Shaping an antibody against the rhodanese domain of DUSP9

A surface that mixes arginines with leucines and prolines poses a double problem: its charges need water or polar partners, while its hydrocarbon needs close-fitting cover. The site studied here, on the rhodanese domain of human dual specificity protein phosphatase 9 (DUSP9), was such a surface. None of these binders was made or assayed; all structures and outcomes were computed.

Target sequence: PRPRLLLLDCRSRELYESARIGGALSVALPALLLRRLRRGSLSVRALLPGPPLQPPPPAPVLLYDQGGGRRRRGEAEAEAEEWEAESVLGTLLQKLREEGYLAYYLQGGFSRFQAECPHLCE

Starting antibody Fv: VH: QVQLVQSGAEVKKPGSSVKVSCKASGYIFTHFGIHWVRQAPGQGLEWMGIIYPYNGRTYYNQRFKGRVTITADESTSTAYMELSSLRSEDTAVYYCARAGTPISGLEYWGQGTLVTVSS VL: DIVMTQTPLSLSVTPGQPASISCRSSQSLVDSDELINLHWYLQKPGQSPQLLIYKGAFRASGVPDRFSGSGSGTDFTLKISRVEAEDVGVYYCMQTLQPPYTFGQGTKLEIK

Antibody residues carry H: or L: for the heavy or light chain, target residues carry no prefix, and numbering runs sequentially along each chain. Each trial was built on and compared with the baseline, the best design up to then.

Trial 1 made the swap H:P102S in CDR-H3, where the proline lay against Leu47, Leu48 and Pro49. It was predicted to destabilize the complex and was dropped. No reliable binding arrangement emerged, but a small polar serine probably covered this nonpolar stretch poorly.

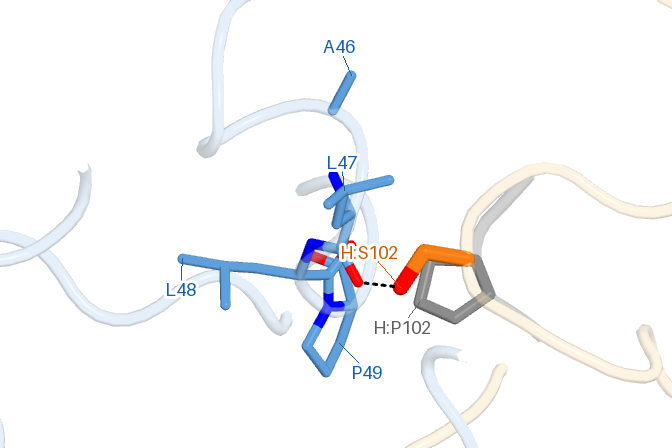
H:P102S, with the old side chain gray, the new one orange, and target Ala46, Leu47, Leu48 and Pro49 blue. Each close-up shows one of several predicted models, with close polar atoms joined by dashes; the text goes by what most predictions agree on, which may be fewer bonds.

Trial 2 combined H:I28T/H:T30V/L:D33E. H:Ile28 rested on Gly23, H:Thr30 grazed Arg4 and Leu53, and L:Asp33 touched Leu42 while its backbone hydrogen-bonded to Arg36. The set was predicted to be neutral and was not kept. Threonine and glutamate gained hydrogen bonds to the Gly23 and Ser43 backbones, respectively, and valine met Arg4. The new bonds may merely have offset lost packing.

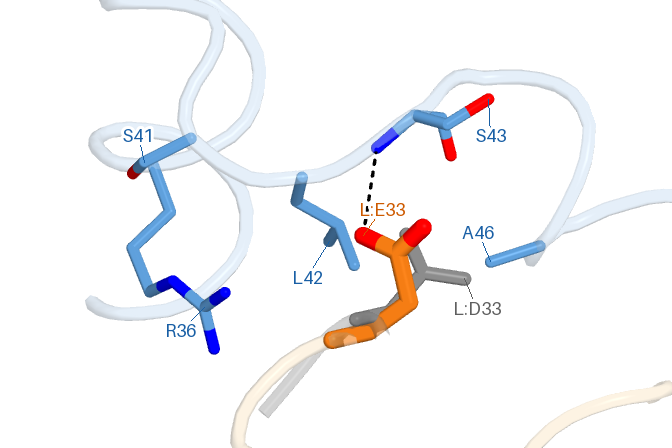
L:D33E beside target Arg36, Leu42 and Ser43.

Trial 3 introduced H:I103W/H:E107W/L:D33F. The isoleucine had contacted Ala46 and Leu47, the glutamate had formed a salt bridge with Arg13, and the aspartate had met Arg36 and Leu42. Predicted to be severely damaging, the set was discarded. It left no dependable model, so crowding by the rings and loss of the charge pair remained only possible causes.

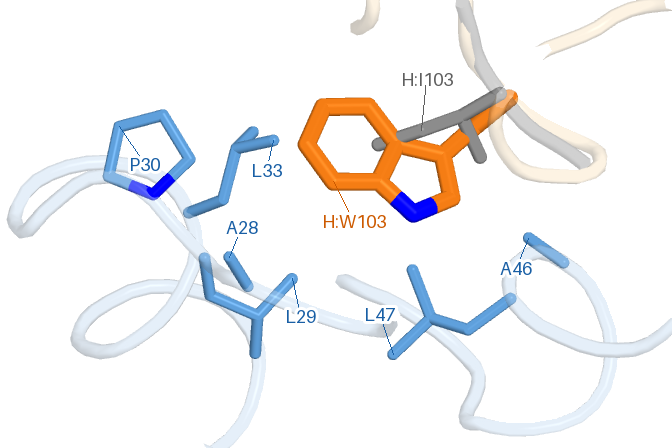
H:I103W near target Leu29, Leu33, Ala46 and Leu47.

In trial 4, L:F58S replaced a CDR-L2 ring nestled against Pro30, Leu32 and Leu33. This was predicted to destabilize the complex greatly, and phenylalanine stayed. The antibody could no longer be placed with confidence, suggesting that this hydrophobic contact was an anchor.

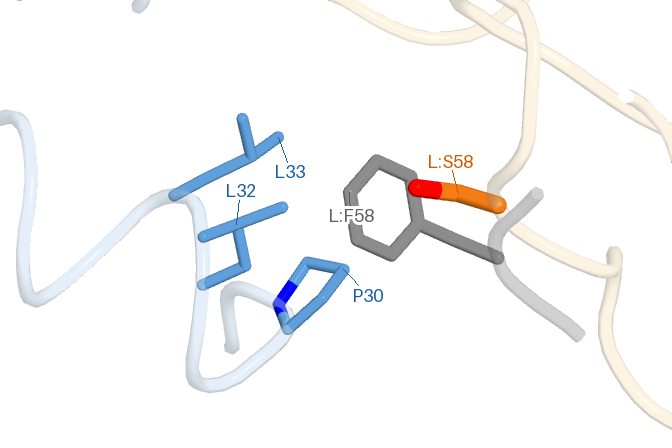
L:F58S facing target Pro30, Leu32 and Leu33.

Trial 5, H:I28T/H:P102L/H:E107S, altered the partners of Gly23, the Leu47 to Pro49 stretch and Arg13. It was predicted to be tolerated without gain, so the baseline stood. The antibody shifted, leucine touched Ala46, Leu48, Pro49 and Gly50, and the salt bridge disappeared. New packing may have compensated for that loss.

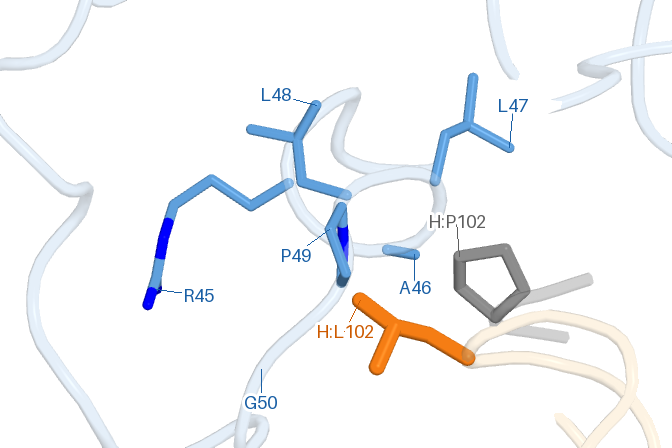
H:P102L along target residues Arg45 to Gly50.

Trial 6 made H:H31N in CDR-H1, where histidine brushed Leu6, Leu25, Pro49 and Leu53. The swap was predicted to stabilize the complex and entered the baseline. Asparagine also made only glancing contacts, but H:Tyr52 reached Pro51 and L:Asp33 bonded to the Ser43 backbone. The smaller residue perhaps let other loops settle.

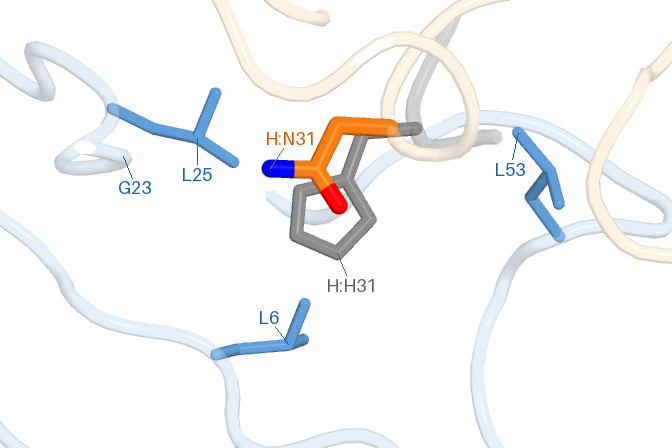
H:H31N among target Leu6, Gly23, Leu25 and Leu53.

Trial 7, L:E34G, removed a side chain that scarcely reached Arg36. The predicted effect was neutral, and glutamate remained. The glycine backbone hydrogen-bonded to Arg36, but H:Tyr108 lost its bond to Arg13, possibly cancelling the gain.

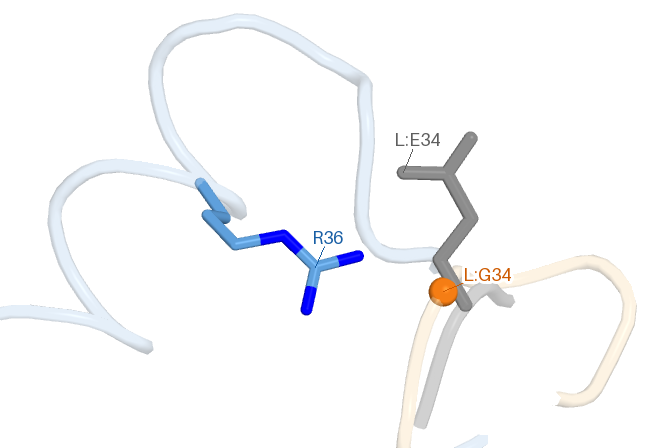
L:E34G beside target Arg36.

Trial 8 placed H:R57W in CDR-H2, where arginine had no lasting target contact. It was predicted to be advantageous and was carried forward. Tryptophan lay against Pro51 and Pro52. Proline rings associate well with aromatic faces, which likely explained the benefit.

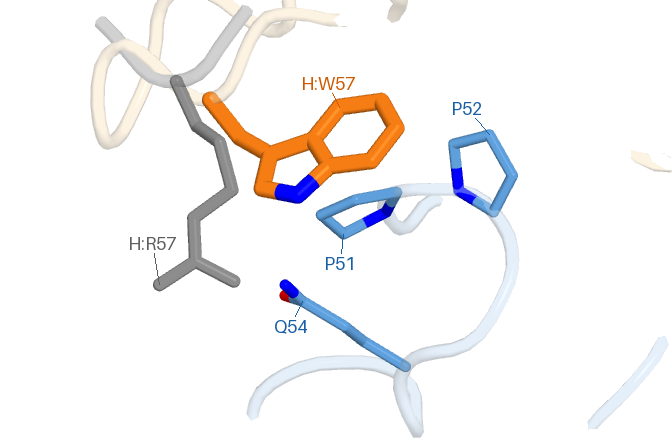
H:R57W near target Pro51, Pro52 and Gln54.

Trial 9 combined H:I28T/H:T101S/L:D33E. Beforehand, H:Ile28 touched Gly23, H:Thr101 skimmed Ser26, and L:Asp33 met Leu42 and the Ser43 backbone. The set was predicted to stabilize the complex slightly and became the baseline. H:Thr28 hydrogen-bonded to the Gly23 backbone, H:Ser101 had no steady partner, and L:Glu33 kept the Ser43 bond while its backbone bonded to Arg36. No single swap could be credited, especially since two had appeared in the neutral trial 2.

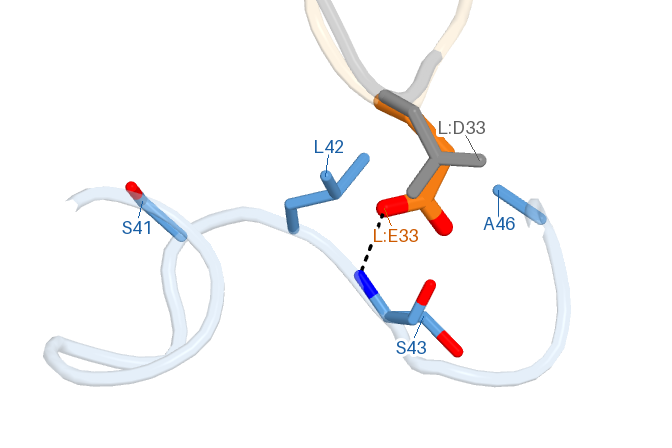
L:D33E with target Ser41, Leu42, Ser43 and Ala46.

In trial 10, H:I103L changed a residue by then only loosely touching Leu29, Leu33, Ala46 and Leu47. It was predicted to be tolerated but no better, and was not adopted. Leucine sat more firmly on Ala46 and Leu47, yet either isomer apparently sufficed.

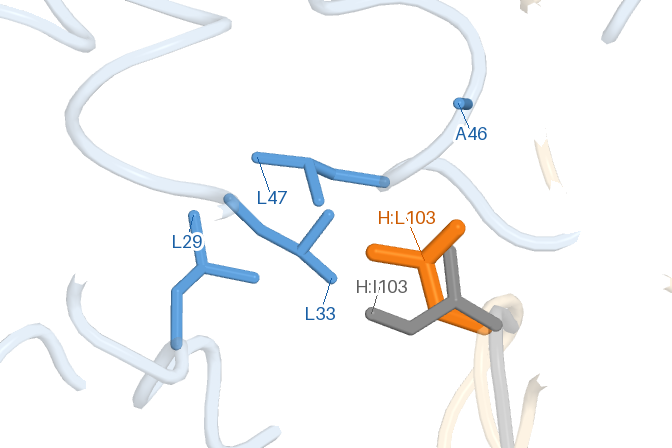
H:I103L amid target Leu29, Leu33, Ala46 and Leu47.

Trial 11, H:W57Y, exchanged the ring resting on Pro52. This was predicted to be damaging, so tryptophan stayed. Tyrosine contacted Pro51 and Gln54 instead, suggesting that the broader indole covered Pro52 better.

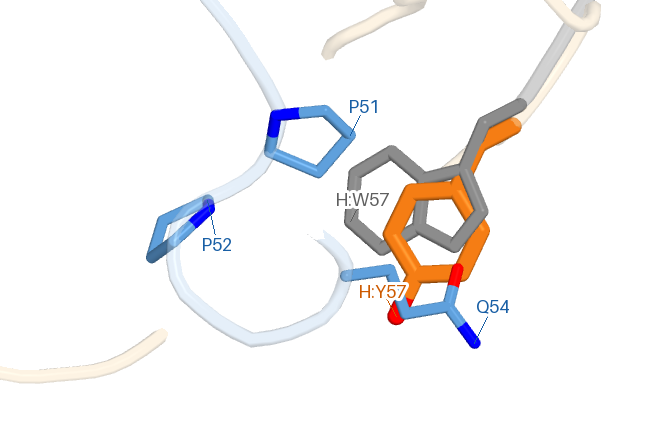
H:W57Y beside target Pro51, Pro52 and Gln54.

Trial 12 applied H:Y54E/H:W57R/H:P102L. The tyrosine had lain against Arg2, Arg4 and Pro57, the tryptophan against Pro52, and the proline against Leu47 to Pro49. The combination was predicted to destabilize the complex strongly and was rejected. Leucine kept the proline's partners, but glutamate touched only Pro3, arginine hardly met the target, and H:Glu74 lost its salt bridge to Arg2. Removing both aromatic rings plausibly contributed.

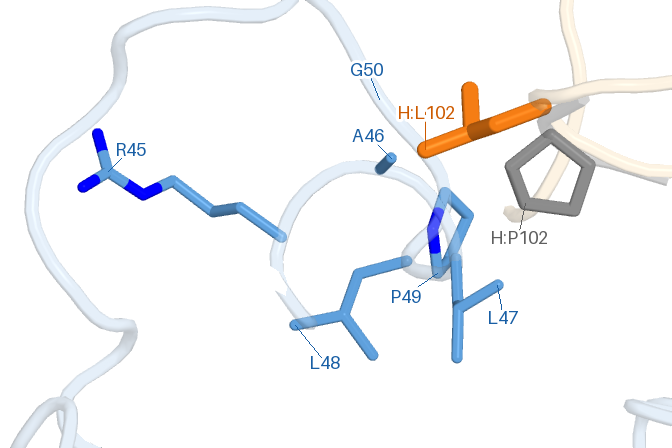
H:P102L with target Ala46, Leu47, Leu48 and Pro49.

Trial 13 made H:W57R alone, again replacing the partner of Pro52. The reversal was predicted to be damaging and was dropped. Arginine found no stable contact, and H:Tyr52 moved from Gly50 and Pro51 to Leu53. The loss was smaller than in trial 12, implying that the other swaps there had added a cost.

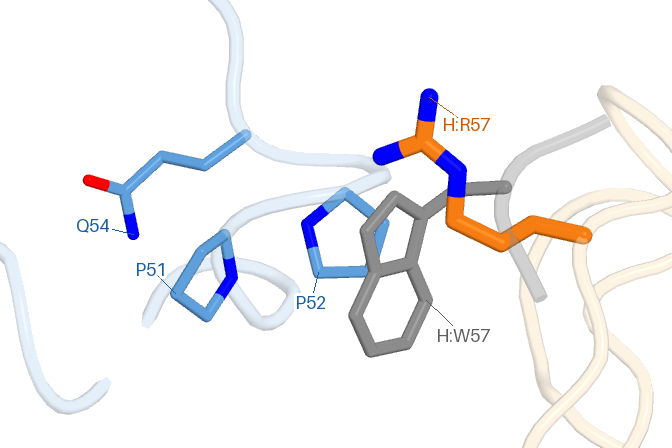
H:W57R near target Pro51, Pro52 and Gln54.

Trial 14 introduced L:E33H/L:L35F/L:P99I. The glutamate had bonded to Arg36 and Ser43, the leucine had touched Leu42, and the proline had no regular target partner. The set was predicted to be highly damaging and was discarded. With no trustworthy structure, contacts could not identify the cause.

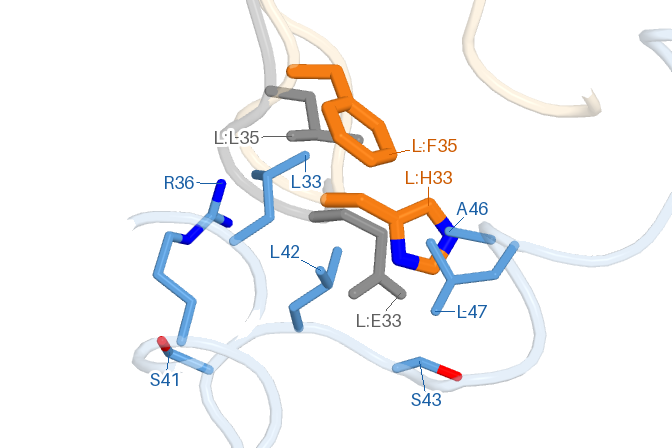
L:E33H/L:L35F near target Leu33, Arg36, Leu42 and Ser43.

Trial 15, H:T30I/H:W57R/L:E33D, changed a threonine hydrogen-bonded to Arg4, the tryptophan on Pro52, and the glutamate linking Arg36 and Ser43. It was predicted to destabilize the complex, leaving the baseline unchanged. Isoleucine bonded to Arg4 through its backbone and aspartate kept the glutamate's partners, but arginine again stayed unengaged. Given trial 13, losing tryptophan probably accounted for much of the decline.

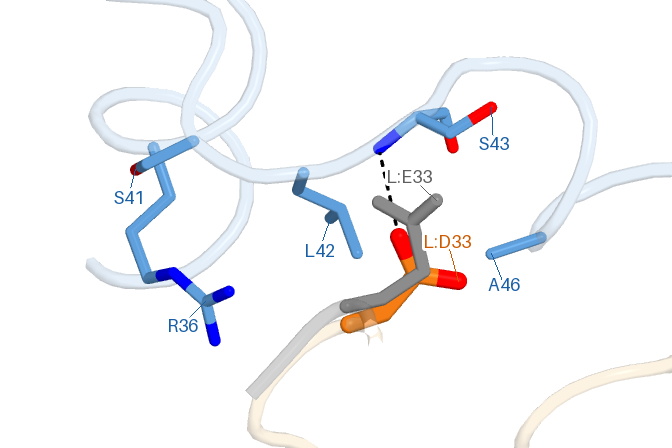
L:E33D beside target Arg36, Leu42 and Ser43.

In trial 16, H:Y54D replaced the ring lying on Arg2, Arg4 and Pro57. The swap was predicted to be neutral, and tyrosine was retained. Aspartate formed salt bridges with both arginines, apparently an even trade for the packing. Glutamate had made no such bridges in trial 12, although other swaps accompanied it.

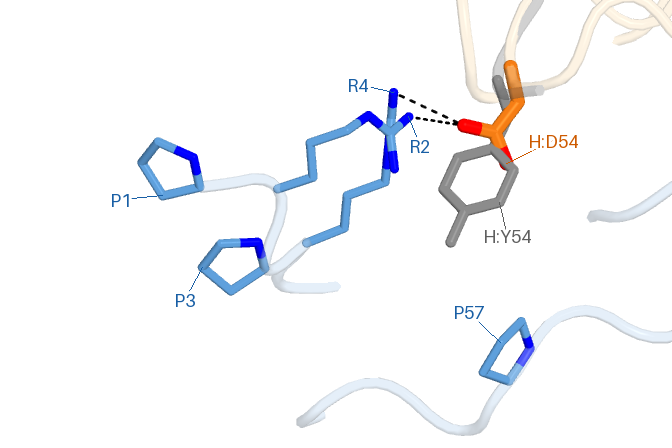
H:Y54D among target Arg2, Pro3, Arg4 and Pro57.

Trial 17 combined H:T28I/H:T30I/H:N31H. H:Thr28 had hydrogen-bonded to the Gly23 backbone, and the other two residues to Arg4. Predicted to be slightly damaging, the set was not kept. The replacements leaned on Gly23, Arg4 and Leu6, respectively, so packing and new bonds elsewhere seemingly fell just short of replacing the lost hydrogen bonds.

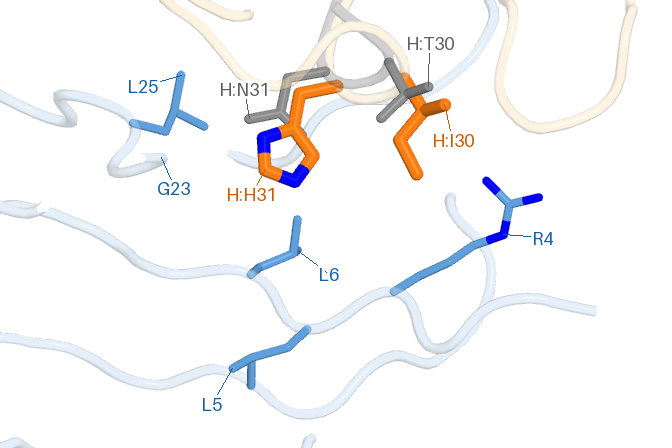
H:T30I/H:N31H near target Arg4, Leu6, Gly23 and Leu25.

The best design overall was therefore that of trial 9, carrying H:I28T/H:H31N/H:R57W/H:T101S/L:D33E. It was predicted to form a far more stable complex than the starting antibody, with moderate confidence in the modelled interface.

Final sequence: VH: QVQLVQSGAEVKKPGSSVKVSCKASGYTFTNFGIHWVRQAPGQGLEWMGIIYPYNGWTYYNQRFKGRVTITADESTSTAYMELSSLRSEDTAVYYCARAGSPISGLEYWGQGTLVTVSS VL: DIVMTQTPLSLSVTPGQPASISCRSSQSLVDSEELINLHWYLQKPGQSPQLLIYKGAFRASGVPDRFSGSGSGTDFTLKISRVEAEDVGVYYCMQTLQPPYTFGQGTKLEIK

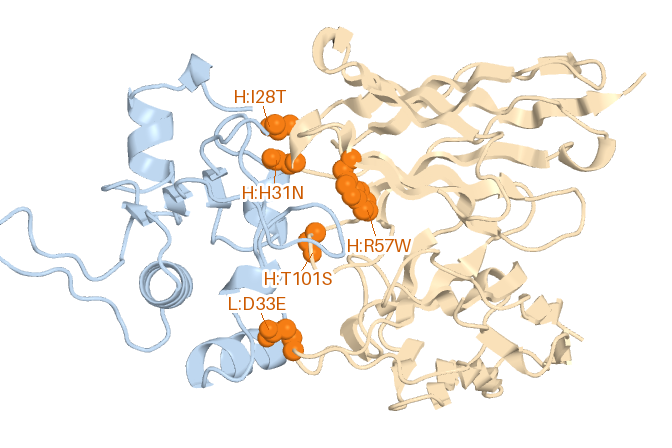
The whole final complex, with the target pale blue, the binder pale orange, and side chains that differ from the start as orange spheres.

The predictions favored aromatic cover for the target's nonpolar patches: L:Phe58 on Pro30, Leu32 and Leu33, and H:Trp57, in preference to tyrosine or arginine, on Pro52. In CDR-H3 they favored nonpolar residues along Ala46 to Pro49, namely H:Pro102 followed by isoleucine or leucine. In CDR-H1 they preferred H:Asn31 to histidine and, less certainly, small hydrogen-bonding neighbors facing Gly23 and Arg4. Either H:Tyr54 or H:Asp54 suited Arg2 and Arg4. The models argued against serine in place of H:Pro102 or L:Phe58, and against introducing several bulky side chains at once around CDR-H3 and CDR-L1.